# Mutating a minibinder against a Sphingorhabdus pyrophosphokinase

The target was 2-amino-4-hydroxy-6-hydroxymethyldihydropteridine pyrophosphokinase from Sphingorhabdus.

Target sequence: MTHATTQLYIIALGSNQYLPKYGGPDKILMRAAEILECDEIDVLSFSKIITSRAIGPSKRNYANAAALICTPLPPQKLLRHLKNTENLFGRKSRKGADIGQKWRSRPLDLDIITWSGGCFVGDSPSLIIPHPMMTNRDFVLGPAAQIAGKWRDPHSGFSISQIFFQKNRSKPLDQFGKGL

Starting binder sequence: SSKKYRITMRKVEKPGSVRYLITVYDDDDDDDDDDDDDTIDIYVKIYEDKNGKLKAKITVIKNQKPKTTTIDLD

None of these binders was made or assayed; all structures and binding effects are predictions.

## Round 1: D38K

Binder D38 sat in an aspartate-rich loop and had no lasting contact with the target. D38K was predicted to leave binding about as it was. The lysine found no partner either, which probably explains why reversing the charge mattered so little. The starting design remained the template, the design on which the next mutations were made.

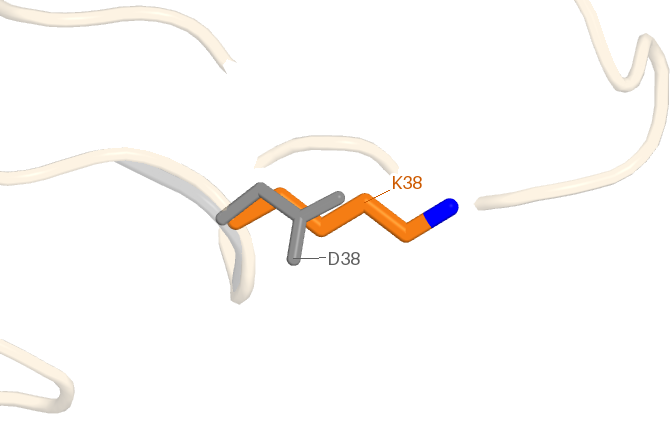
D38K, with the old side chain in gray and the new one in orange; target residues, blue in the close-ups, are too distant to be drawn here. Each close-up shows one of several predicted models, with close polar atoms joined by dashes; the text follows the consensus of the predictions, so the two can differ.

## Round 2: D34A/K45P

In the same loop, binder D34 held target R152 through a salt bridge and a backbone hydrogen bond, while K45, on binder strand 3, paired with target E37. The predicted effect of D34A/K45P on binding was unfavorable, and the pair was dropped.

The variant could not be placed reliably on the target. Both mutations removed a paired charge, and proline tends to disrupt a strand, so either could have been responsible.

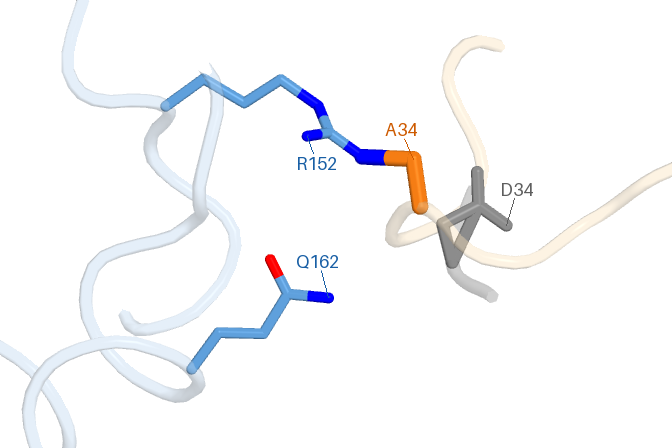
D34A, shown with target R152 and Q162.

## Round 3: K14R/R19W

K14, on binder strand 1, had no stable partner. R19, on strand 2, formed a salt bridge with target E37 and a hydrogen bond to the backbone of target V43. The binder with K14R/R19W was predicted to outbind the template, and replaced it.

R14 now paired with target E37 and hydrogen-bonded to the target backbone at V43 and L44, while W19 lay against target L44. The arginine's polar role appears to have moved to position 14, freeing position 19 to cover a hydrophobic side chain. Neither mutation was tried alone.

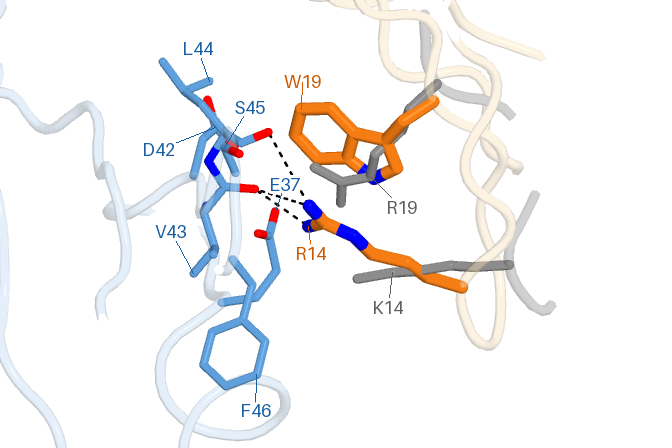
K14R/R19W, shown with target E37, D42, V43, L44, S45 and F46.

## Round 4: D37Y/I61H

Binder loop residue D37 made no persistent contact, whereas I61, on strand 4, rested against target L8. With D37Y/I61H, predicted binding dropped sharply, and the template was kept.

No dependable bound structure emerged. A polar imidazole may be a poor partner for leucine compared with an aliphatic side chain, although the tyrosine could also have contributed.

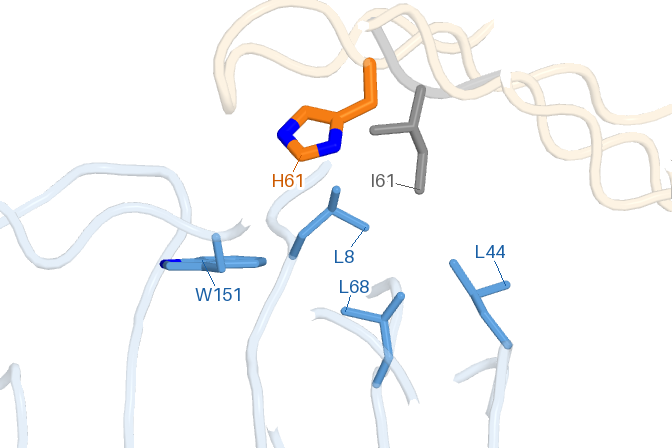
I61H, shown with target L8, L44, L68 and W151.

## Round 5: Q64F

Q64, in a binder loop, leaned on target W151 and hydrogen-bonded to the backbone of target R152. Mutated by Q64F, the binder was expected to bind about as strongly as before, so the template stood.

The phenyl ring touched target L8, A148, K150 and W151, but could not supply the glutamine's hydrogen bond. Those from binder R14 to the backbone of target L44 and from binder T39 to target K150 also disappeared. Broader packing may have roughly offset the polar losses.

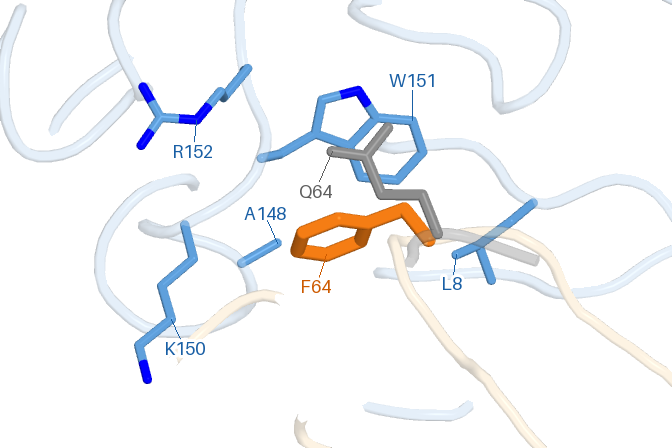
Q64F, shown with target L8, A148, K150, W151 and R152.

## Round 6: Y43Q/P66M

Y43, on binder strand 3, covered target L44, and P66, on strand 5, fitted against target T6, Q7 and L8. Y43Q/P66M was predicted to weaken binding greatly and was discarded.

The modelled complex was too uncertain to show new contacts. Losing the aromatic ring over a leucine, or exchanging a compact, rigid proline for flexible methionine, could each have loosened the packing.

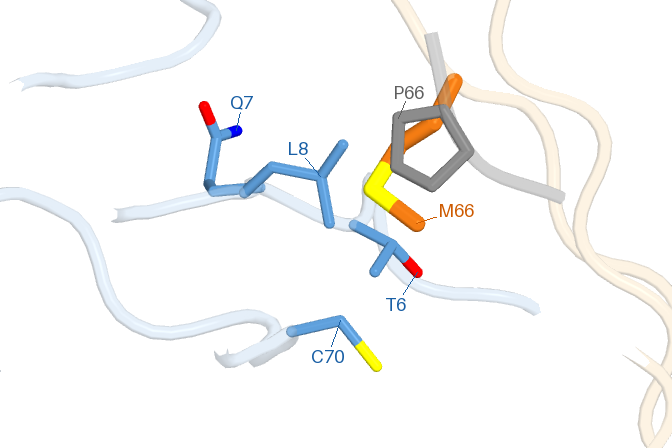
P66M, shown with target T6, Q7, L8 and C70.

## Round 7: I61V

I61V trimmed one carbon from the binder side chain that met target L8. The prediction put its effect on binding down as favorable, and the variant became the template.

V61 still touched target L8. Elsewhere, binder W19 gained contact with target V43 and binder D37 formed a salt bridge with target R152, while binder R14 lost its hydrogen bond to the backbone of target L44. A smaller but still hydrophobic residue may have let the binder settle into a better fit.

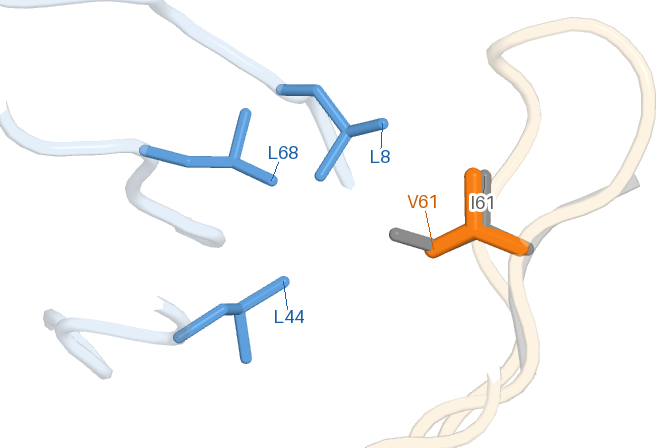
I61V, shown with target L8, L44 and L68.

## Round 8: W19V/D35W/K57Y

Binder W19 lay across target V43 and L44, and loop residue D35 had no regular partner. K57, on binder strand 4, ran alongside target D42 and formed a salt bridge with it. The W19V/D35W/K57Y binder was predicted to underperform the template by a wide margin and was set aside.

V19 only grazed target L44, and W35 engaged nothing. Y57 still touched target D42, with a hydrogen bond in place of the salt bridge. The lost aromatic surface and the lost charge pair were both plausible causes.

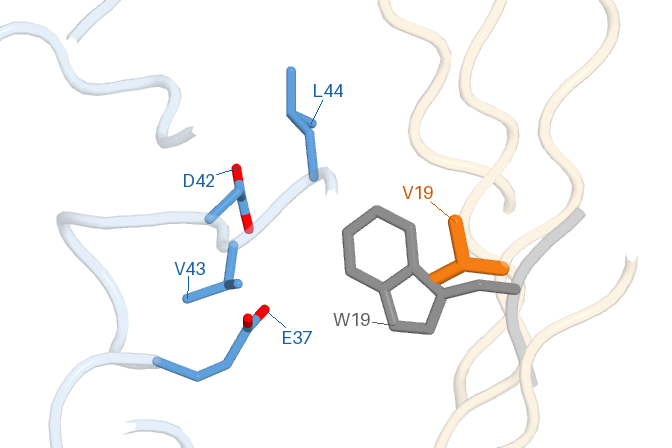
W19V, shown with target E37, D42, V43 and L44.

## Round 9: P15R/K45D

P15, in a binder loop, just brushed target E34, and binder K45 paired with target E37. Given P15R/K45D, computed binding fell steeply, and neither mutation was kept.

The binder had no trustworthy placement. An aspartate at position 45 would face the acidic patch that the lysine had complemented, making repulsion a likely factor. Removing the proline might also have loosened the loop next to binder R14.

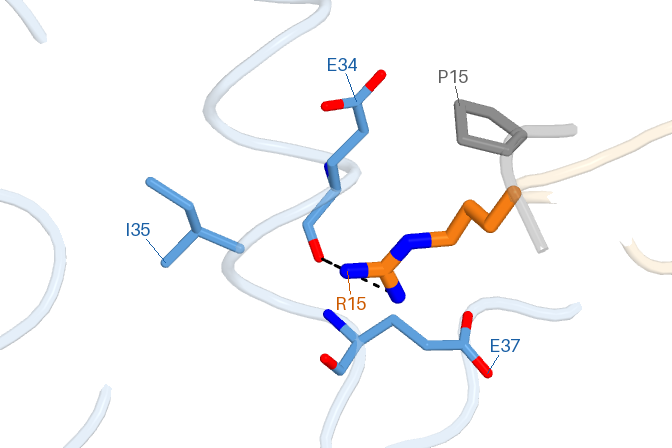
P15R, shown with target E34, I35 and E37.

## Round 10: T23L/D74N

Neither T23, on binder strand 2, nor the binder's C-terminal D74 engaged the target consistently. With T23L/D74N, the binder was expected to hold on about as tightly, and the template was unchanged.

The new residues also stayed out of contact. Binder Y25 came to rest on target K150, while the binder lost its D37 salt bridge to target R152 and its T39 hydrogen bond to target K150. These indirect shifts may have cancelled out.

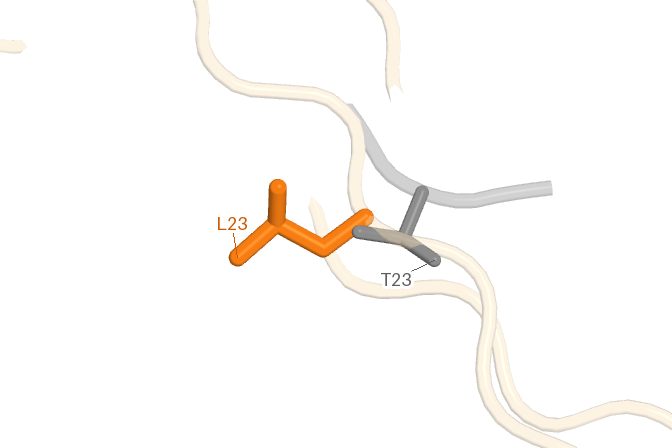
T23L, with no target residue near enough to draw.

## Round 11: R10N/K45R

R10, on binder strand 1, only skimmed target S45, and binder K45 had its salt bridge to target E37. R10N/K45R weakened predicted binding severely and was not carried forward.

N10 made no lasting contact, and R45 kept the salt bridge. However, binder R14 and Q64 lost their hydrogen bonds to the target backbone at V43 and R152, respectively. The bulkier arginine or the loss of R10 may have shifted the binder; preserving the charge at position 45 did not protect this variant.

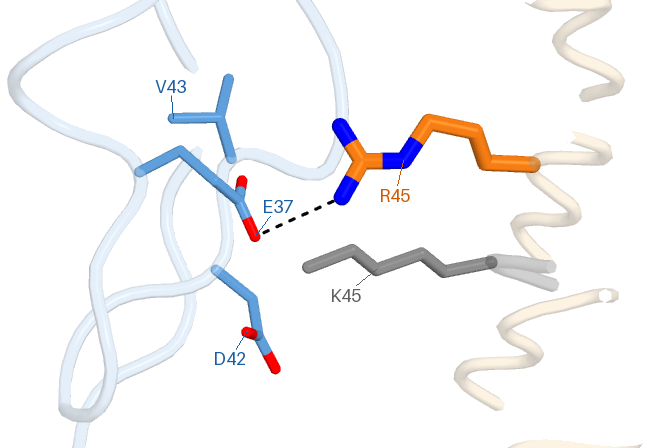
K45R, shown with target E37, D42 and V43.

## Round 12: D31G/V44I/T68V

Binder D31, in the acidic loop, and V44, on strand 3, had no stable target contacts, while T68, on strand 5, lightly touched target T6 and C70. The computed effect of D31G/V44I/T68V on binding was favorable, and all three entered the template.

G31 and I44 remained out of contact, and V68 touched the same residues just as lightly. The contacts did not explain the gain.

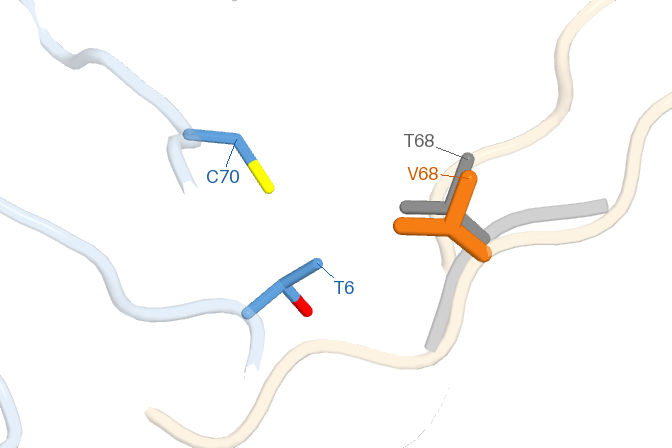
T68V, shown with target T6 and C70.

## Round 13: N63D

N63 sat in a binder loop beside Q64, without a target partner of its own. The N63D binder roughly matched the template in predicted binding and was not adopted. The aspartate was likewise unengaged, so its charge probably had little to act on.

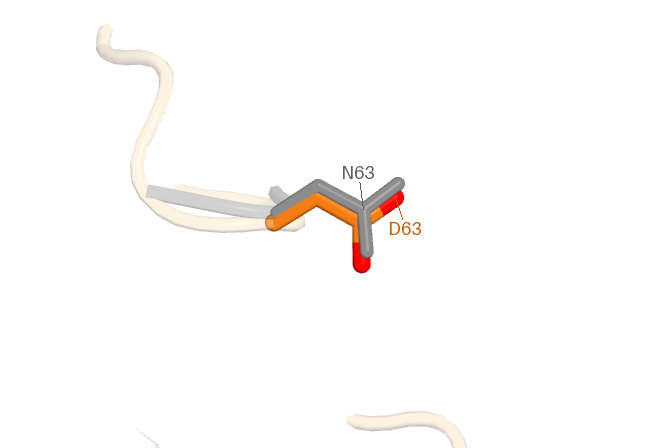
N63D, with no target residue within drawing range.

## Round 14: K57R/Q64R/V68K

Binder K57 both lay against and paired with target D42. Binder Q64 contacted target W151 and the R152 backbone, and binder V68 grazed target T6 and C70. With K57R/Q64R/V68K, modelled binding dropped, and the template was retained.

R57 kept the salt bridge but lost the packing, and R64 still met target W151 but lacked the backbone hydrogen bond. K68 gained a salt bridge to target D42 and pressed against target C70. The losses may have outweighed these gains, especially with two cations sharing one aspartate.

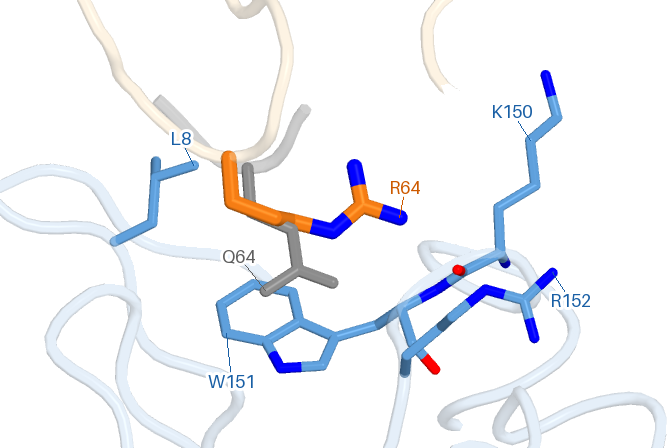
Q64R, shown with target L8, K150, W151 and R152.

## Round 15: R14Y

Binder R14 paired with target E37 and hydrogen-bonded to the backbone of target V43. Mutated by R14Y, the binder was predicted to bind far less strongly, so the arginine stayed.

Y14 made no sustained contact. Binder W19 lost its packing against target D42 and binder K45 its salt bridge to that residue, although binder Y43 gained contact with target L68. This single mutation suggested that arginine's charge and hydrogen-bonding reach helped seat the neighboring side chains too.

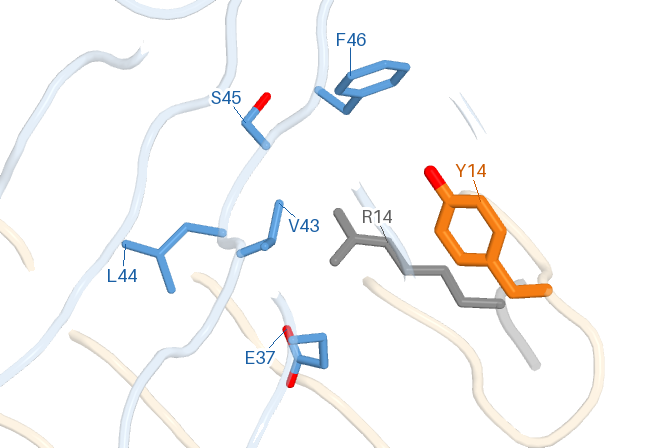
R14Y, shown with target E37, V43, L44, S45 and F46.

## Round 16: S2P/K55L/D72N

Binder S2, near the N-terminus, K55, on strand 4, and D72, on strand 5, all lacked regular target contacts. S2P/K55L/D72N left predicted binding essentially unchanged and was not kept. None of the replacements engaged the target, which was probably why they were tolerated.

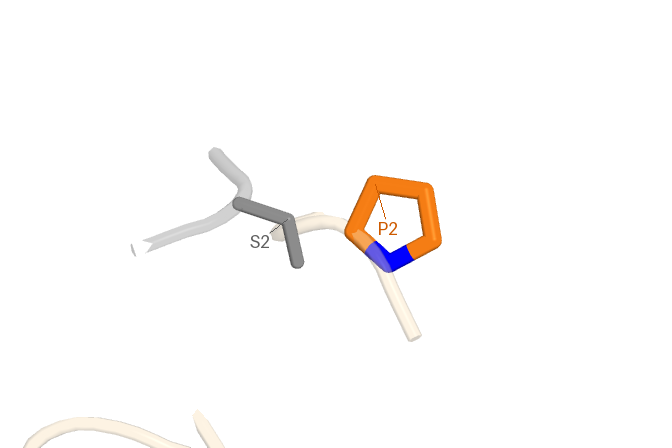
S2P, with no target residue close enough to show.

## Round 17: P15N/Y43K

Binder P15 made glancing contact with target E34, and binder Y43 rested on target L44. The prediction rated P15N/Y43K as strongly unfavorable for binding, and the template stood.

No reliable pose was obtained. Lysine, like glutamine earlier, may have been a poor substitute for an aromatic ring against leucine. Yet both variants lacking P15 also fared badly, so the cause could not be assigned to one position.

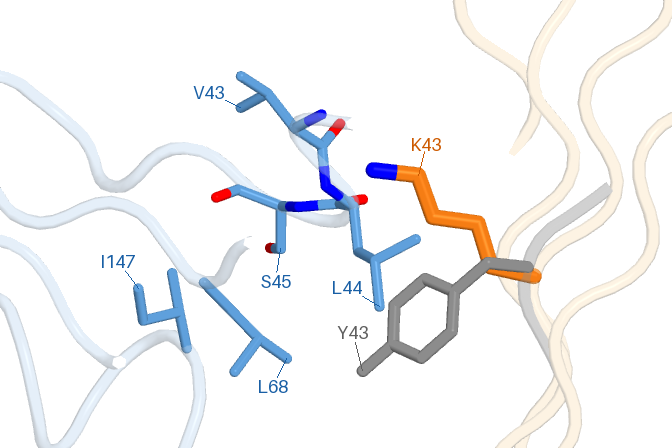
Y43K, with the variant laid onto the earlier design's pose, beside target V43, L44, S45, L68 and I147.

## Round 18: K65V/D72N

On binder strand 5, K65 scarcely reached target L8 and D72 had no partner. Given K65V/D72N, predicted binding stayed about level, and the template was kept. V65 was just as marginal against target L8 and N72 remained unengaged, so the added hydrophobicity probably buried little surface.

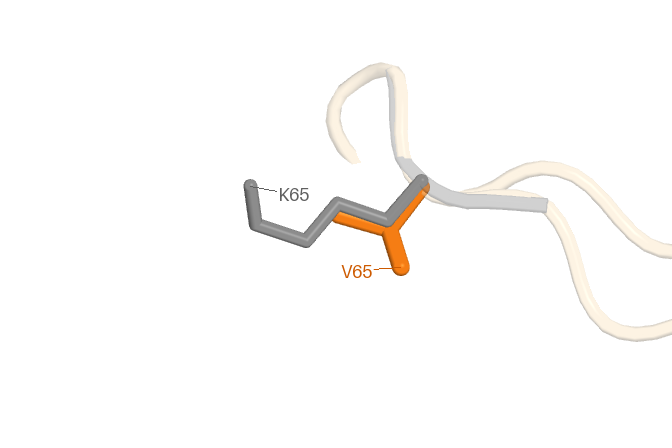
K65V, with no target residue near enough to be included.

## The final design

The best design was the template from round 12, carrying K14R/R19W/D31G/V44I/I61V/T68V. It was predicted to bind far better than the starting binder, and its interface was modelled with confidence.

Final binder sequence: SSKKYRITMRKVERPGSVWYLITVYDDDDDGDDDDDDDTIDIYIKIYEDKNGKLKAKITVVKNQKPKVTTIDLD

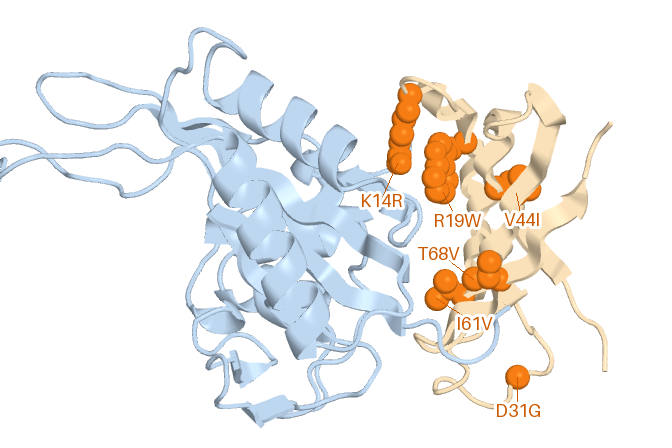
The whole final complex, with the target in pale blue, the binder in pale orange and the side chains that differ from the start as orange spheres.

## What this target wants from a binder

The predictions favored positive side chains facing target E37 and D42. Binder R14 paired with E37 and hydrogen-bonded to the target's V43 backbone, binder K57 paired with D42, and binder K45 reached both. The evidence was clearest for R14. Lysine was the safer choice at binder positions 45 and 57, where even arginine appeared only in poorer variants, though always alongside other mutations.

Next to these charges, the favored designs covered target L44 with binder W19, Y43 and T59. Target L8 was met by compact nonpolar residues, binder V61 and P66, with valine preferred to isoleucine at 61. Binder T39 and Q64 supplied hydrogen bonds and packing along target K150 to R152, although phenylalanine served about equally well at 64.

The predictions argued against replacing binder R14 with tyrosine. Less directly, since these mutations came in combinations, they argued against shrinking W19, putting polar residues at 43 or 61, removing or reversing the charge at 45, and replacing P15 or P66. Mutations confined to positions with little or no target contact usually made little predicted difference, apart from the unexplained gain with D31G/V44I/T68V.